# Side-chain swaps in a minibinder against HxsD

The target was HxsD, a His-Xaa-Ser system protein from Bacteroidales, possibly represented here by a single domain. Its site was a mostly helical stretch where hydrophobic side chains lay among charged ones.

Target sequence: MTDFRKIAENFIRFSVDTQIYNDTVISKVLYWLTDSYLISRNTSTDTIQSIELKKKEGIFIQEEIDQLERKLNQDFIDYKVRDIVGQETHNIRDILYVKAFANNDEFEDYMLTGE

Starting minibinder, 81 residues: SDEEELERRIDRYEVDELVDVFVEDLLDFPEERPRRIANAIRAVRELLEEIKSGNGLGLSPRERERIERVLEQLLRTLEGQ

All structures and binding changes came from computational prediction, not from laboratory measurement.

Binder helix 1 initially ran along the target from Ile77 to Phe101, helix 2 met target residues from Ile92 to Ala102, and helix 3 approached target Glu88. Each round was compared with the reference, the best design up to that point. Below, residues belong to the binder unless assigned to the target.

## Round 1: F22L

The F22L variant was predicted to bind far less strongly than the starting reference. Phe22, in helix 1, had rested against target Leu96, Tyr97 and Ala100, and the variant could not be placed reliably. Leucine is hydrophobic too, but probably could not cover this patch as the broad ring did.

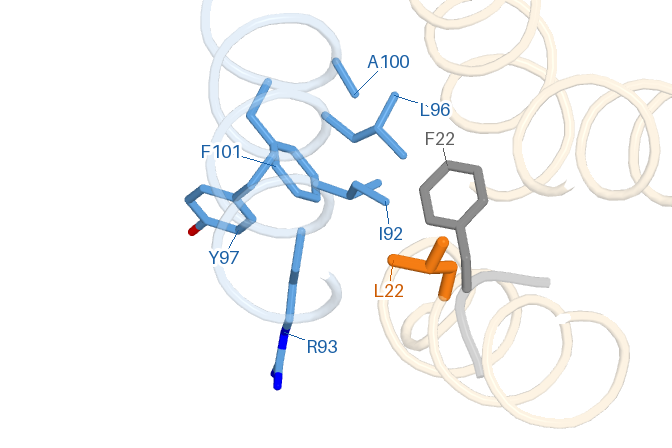
F22L near target Leu96, Tyr97 and Ala100, with the old side chain gray, the new one orange and target residues blue. In every panel, a dashed line is a polar contact in that particular model; a bond that most other predictions lack is treated as absent in the text.

## Round 2: E63Y

The binder bearing E63Y was modelled to stick worse than the reference. Tyrosine kept this helix 3 position against target Glu88 and removed a close pairing of negative charges. However, Arg66 lost its salt bridge to target Glu88 and Glu17 its hydrogen bond to target Thr89, which may have outweighed that relief.

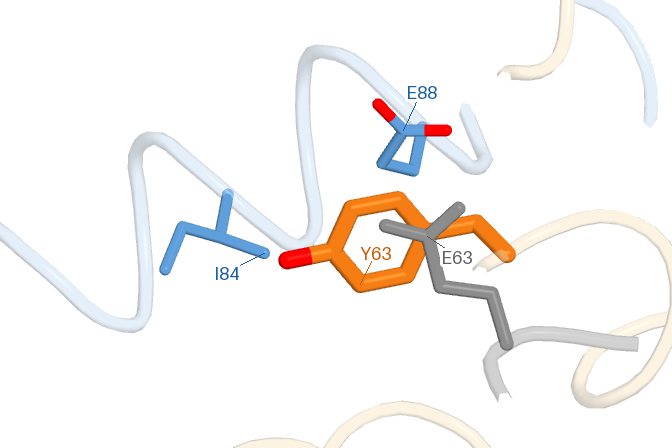
E63Y beside target Ile84 and Glu88.

## Round 3: E17D+L59E

With E17D+L59E, predicted affinity fell sharply. Glu17, in helix 1, had hydrogen-bonded to target Thr89 and formed a salt bridge with target Arg93; the shorter aspartate held neither. Loop residue Leu59 had touched target Glu88, whereas glutamate, possibly repelled, made no lasting contact. New contacts near the binder's N-terminus suggested a shifted pose, for which either swap could be responsible.

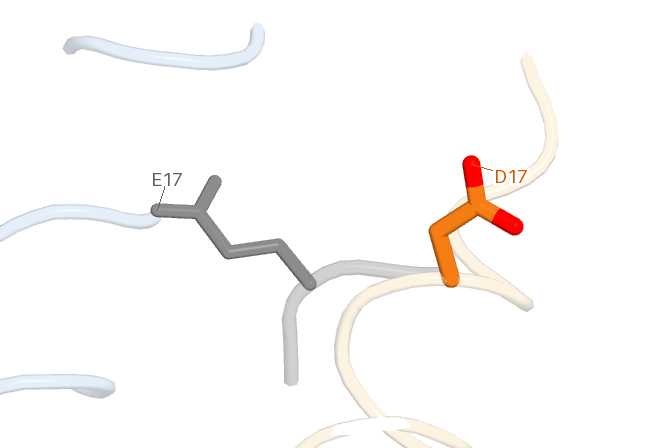
E17D, with the old binder laid onto the new pose and no target residue close enough to draw.

## Round 4: L47K+L59P+L71W

The L47K+L59P+L71W variant was predicted to bind far more weakly. No dependable complex emerged. Leu47, in helix 2, had nestled against target Ile92, Ile95 and Leu96, an unfavorable place to bury lysine's charge. Proline could also have distorted the loop, and tryptophan could have crowded helix 3 where Leu71 had only grazed the target.

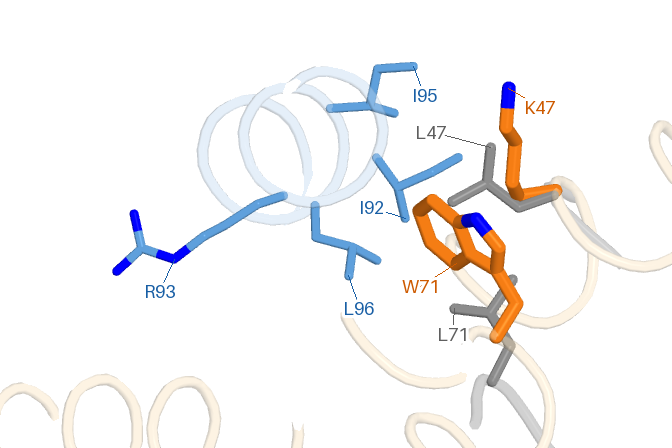
L71W and L47K laid onto the earlier pose, near target Ile92, Ile95 and Leu96.

## Round 5: D25F

The binder bearing D25F was expected to stick far worse. Asp25, in helix 1, had lain against target Tyr97 and hydrogen-bonded to it. Phenylalanine cannot supply that bond and needs more room, which may explain why the variant's placement was uncertain.

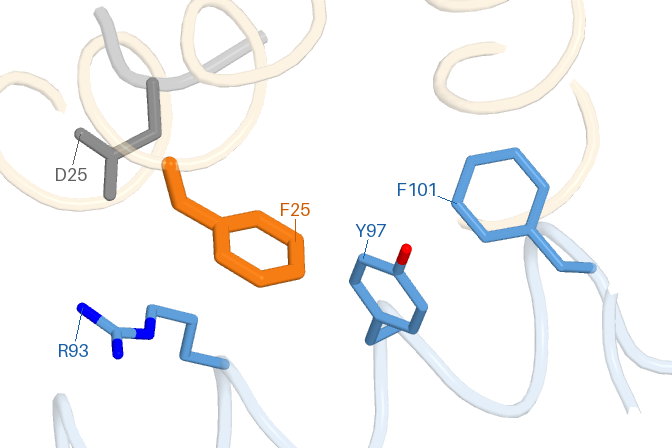
D25F near target Arg93, Tyr97 and Phe101.

## Round 6: A40E+E63K

With A40E+E63K, computed affinity dropped steeply, and no convincing arrangement was found. Ala40, in helix 2, had just brushed target Ala100, perhaps leaving no space for glutamate. Lysine at 63 could in principle complement target Glu88, but its own effect could not be separated.

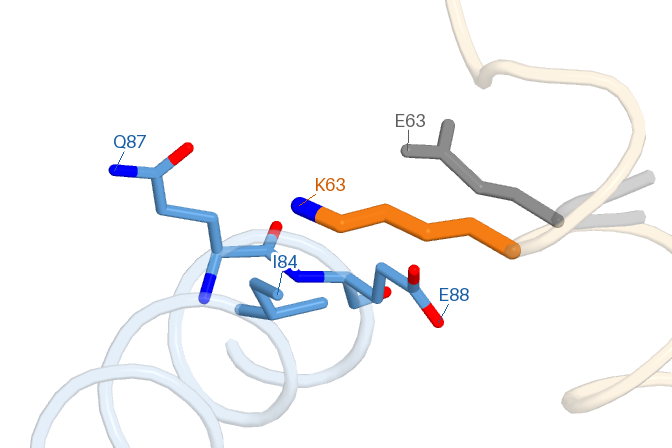
E63K laid onto the earlier pose, near target Ile84, Gln87 and Glu88.

## Round 7: R9K+L26E+R66H

The R9K+L26E+R66H variant was predicted to bind much less strongly, with no reliable pose. Arg9 had leaned on target Ile77 and Val81, Leu26 had covered target Phe101, and Arg66 had paired with target Glu88. Lysine kept the charge at 9, but glutamate suits an aromatic surface poorly and the mostly neutral histidine makes a weak salt-bridge partner. Any of the three may have contributed.

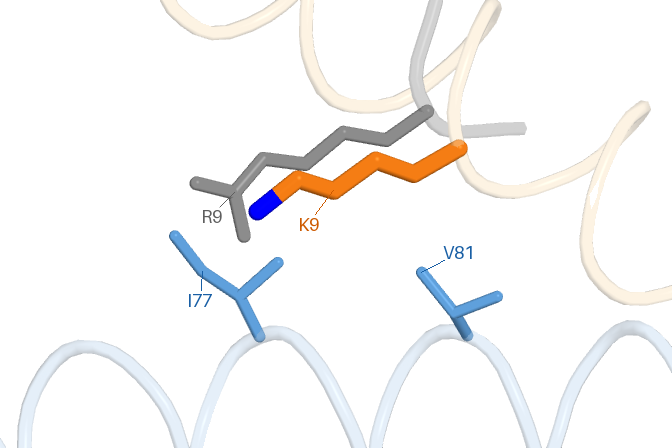
R9K beside target Ile77 and Val81.

## Round 8: R9L

The binder bearing R9L was modelled to stick better and became the reference. Leu9, in helix 1, kept the contact with target Val81 but not Ile77, while Tyr13 added packing against target Asp78. A compact nonpolar side chain probably suited this hydrophobic spot better than a flexible charged one.

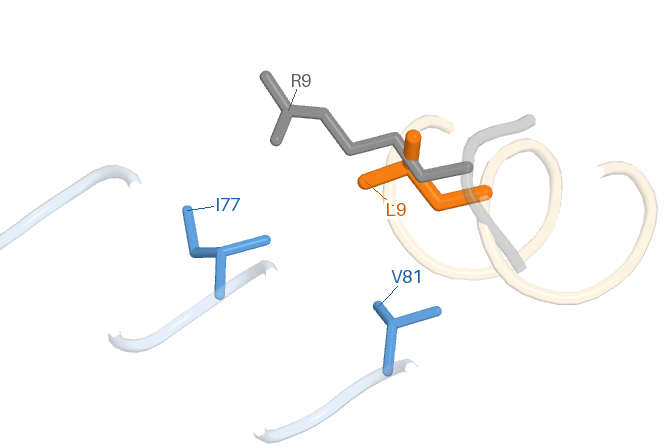
R9L beside target Ile77 and Val81.

## Round 9: E17H+E63K

With E17H+E63K, predicted affinity fell far below the new reference. His17 made only a backbone hydrogen bond with target Arg93, giving up the salt bridge and the bond to target Thr89. Lys63 touched target Glu88 without forming a salt bridge, and Tyr13 lost its hydrogen bond to target Asp78. The lost polar contacts plausibly mattered, though neither swap was isolated.

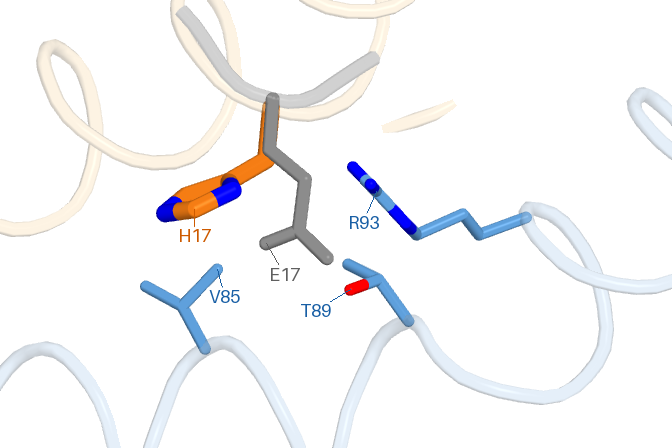
E17H near target Val85, Thr89 and Arg93.

## Round 10: E46R

The E46R variant was predicted to bind far less strongly. Glu46, in helix 2, had formed a salt bridge with target Lys99. Reversing the charge presumably turned attraction into repulsion, and the binder found no well-defined position.

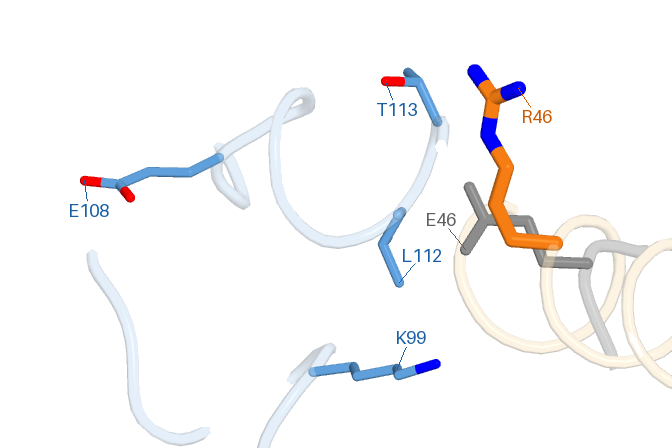
E46R near target Lys99, Glu108 and Leu112.

## Round 11: Y13I+D25N+A43L

The binder bearing Y13I+D25N+A43L was expected to stick far worse, and its contacts could not be trusted. Tyr13 had hydrogen-bonded to target Asp78 and lain across target Val81, Arg82 and Val85; isoleucine lacks both hydroxyl and ring. Asparagine removed the charge facing target Tyr97, and leucine added bulk where Ala43 had met target Lys99. Their separate effects remained unknown.

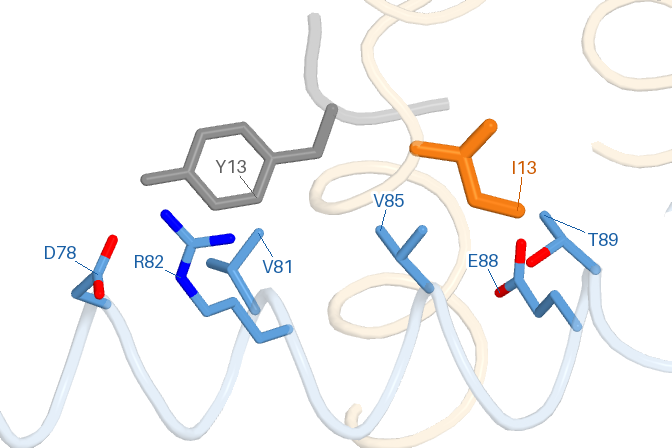
Y13I laid onto the earlier pose, near target Asp78, Val81, Arg82 and Val85.

## Round 12: E63G

With E63G, computed affinity fell sharply and the complex became uncertain. Removing the negative charge beside target Glu88 again did not help. Glycine gives up side-chain packing and may also have loosened helix 3.

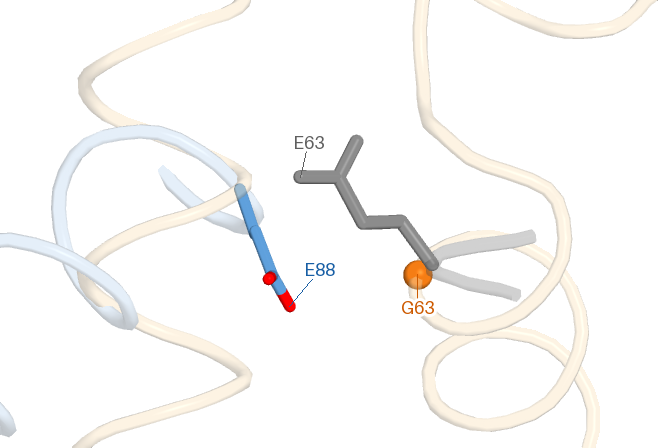
E63G laid onto the earlier pose, beside target Glu88.

## Round 13: L18Y+L59S

The L18Y+L59S variant was predicted to bind much more weakly, with no clear placement. Leu18, in helix 1, had fitted against target Thr89 and Arg93, where tyrosine may have been too bulky. Serine also offered less surface to target Glu88 than Leu59 had, so either swap could have mattered.

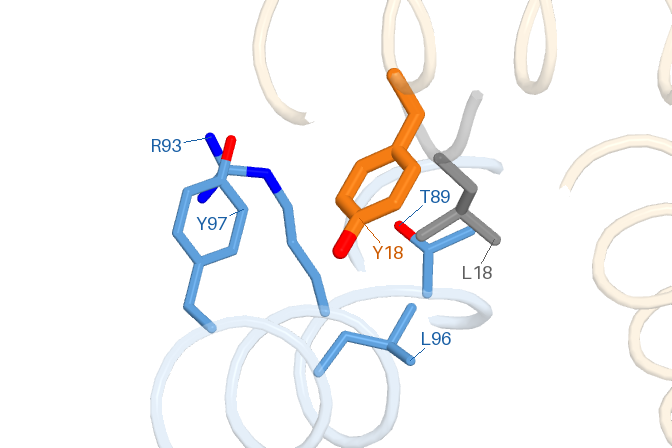
L18Y laid onto the earlier pose, near target Thr89, Arg93 and Leu96.

## Round 14: E63H

The binder bearing E63H was modelled to stick far worse and could not be positioned with confidence. Histidine, like tyrosine and glycine, removed the apparent repulsion with target Glu88, so the direct contacts did not explain the result. Glu63 might instead have supported its own helix or oriented Arg66, one turn away.

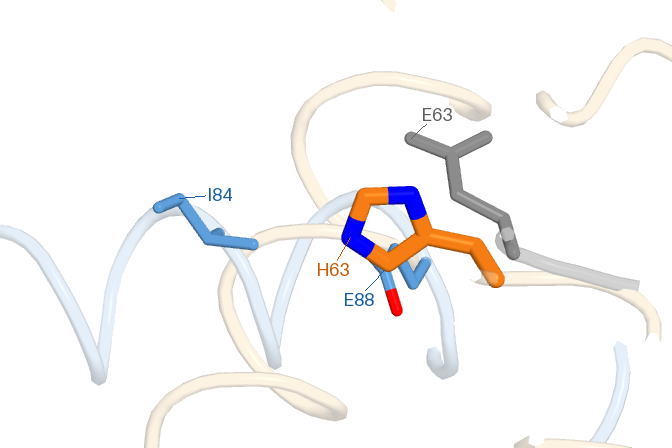
E63H laid onto the earlier pose, near target Ile84 and Glu88.

## Round 15: E14M+I67L

With E14M+I67L, predicted affinity rose, and both swaps joined R9L in the reference. Glu14, in helix 1, had touched target Val85 and Thr89 while holding its charge near target Glu88. The neutral methionine packed against all three. In helix 3, Leu67 settled against target Ile92, which isoleucine had only skimmed. Less repulsion, closer packing or both could explain the gain.

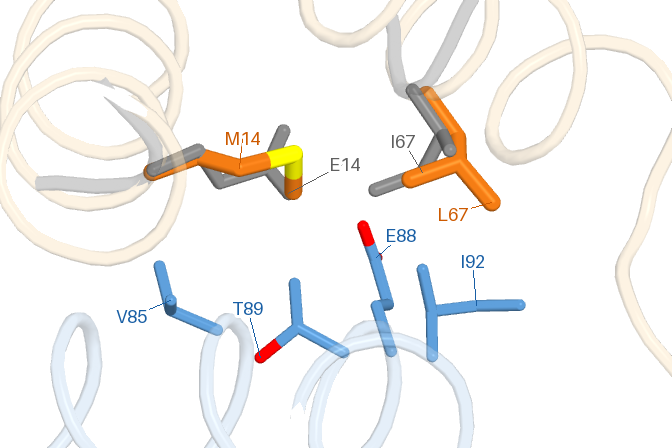
E14M and I67L near target Val85, Glu88, Thr89 and Ile92.

## Round 16: D2F+L47I+L59M

The D2F+L47I+L59M variant was predicted to bind more strongly and became the reference. Asp2 had made no lasting contact, whereas Phe2 reached target loop residue Ile20, and Leu6 now met target Lys80. Ile47 kept target Ile92 and Leu96 but lost Ile95, and Met59 gave up the contact with target Glu88. The extended helix 1 interface may have helped, but no swap was tested alone.

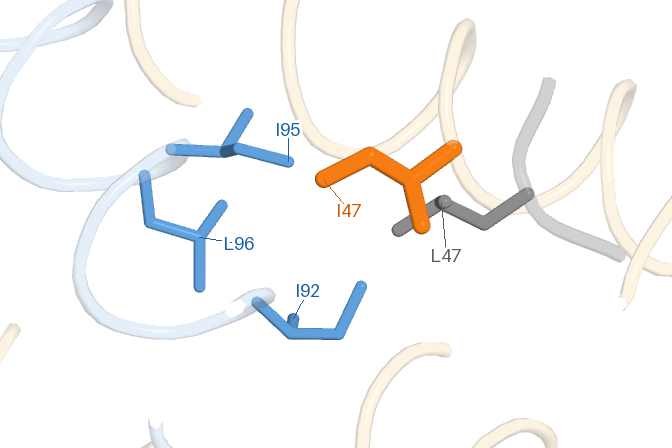
L47I near target Ile92, Ile95 and Leu96.

## Round 17: I10M+E63H+L74Y

The binder bearing I10M+E63H+L74Y was expected to stick far worse, and no credible complex formed. Ile10 had packed against target Ile84, and Leu74 had lightly touched target Leu96. Longer replacements may have fitted poorly, but E63H alone had already caused a large predicted loss and might account for this one.

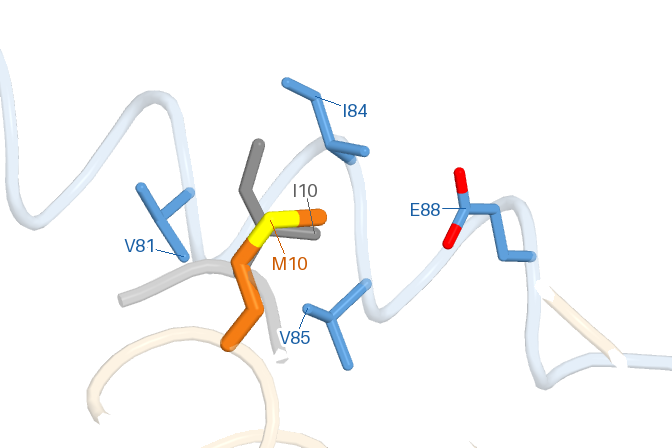
I10M near target Val81, Ile84 and Val85.

## D2F+R9L+E14M+L47I+L59M+I67L

The best design was the round 16 reference, predicted to bind far better than the start, with a confidently modelled interface.

Final sequence: SFEEELERLIDRYMVDELVDVFVEDLLDFPEERPRRIANAIRAVREILEEIKSGNGLGMSPRERERLERVLEQLLRTLEGQ

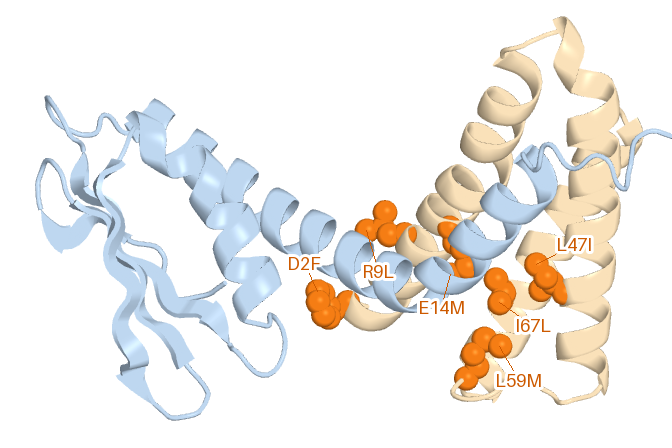
The final complex, with the target pale blue, the binder pale orange and side chains changed from the start as orange spheres.

## What the predictions favored

The predictions favored a hydrophobic face along helix 1. Single swaps supported leucine at 9 against target Val81 and phenylalanine at 22 against target Leu96, Tyr97 and Ala100. Combined swaps suggested keeping Tyr13, Leu18 and Leu26, with an aromatic residue at 2, methionine at 14, and aliphatic side chains at 47 and 67 around target Ile92.

The favored polar partners were Asp25 for target Tyr97 and Glu46 for target Lys99 and, less directly, Glu17 for target Thr89 and Arg93 and Arg66 for target Glu88. The predictions argued against breaking these pairs, putting charge on hydrophobic patches, and replacing Glu63, where every variant fared worse despite the like charge beside it.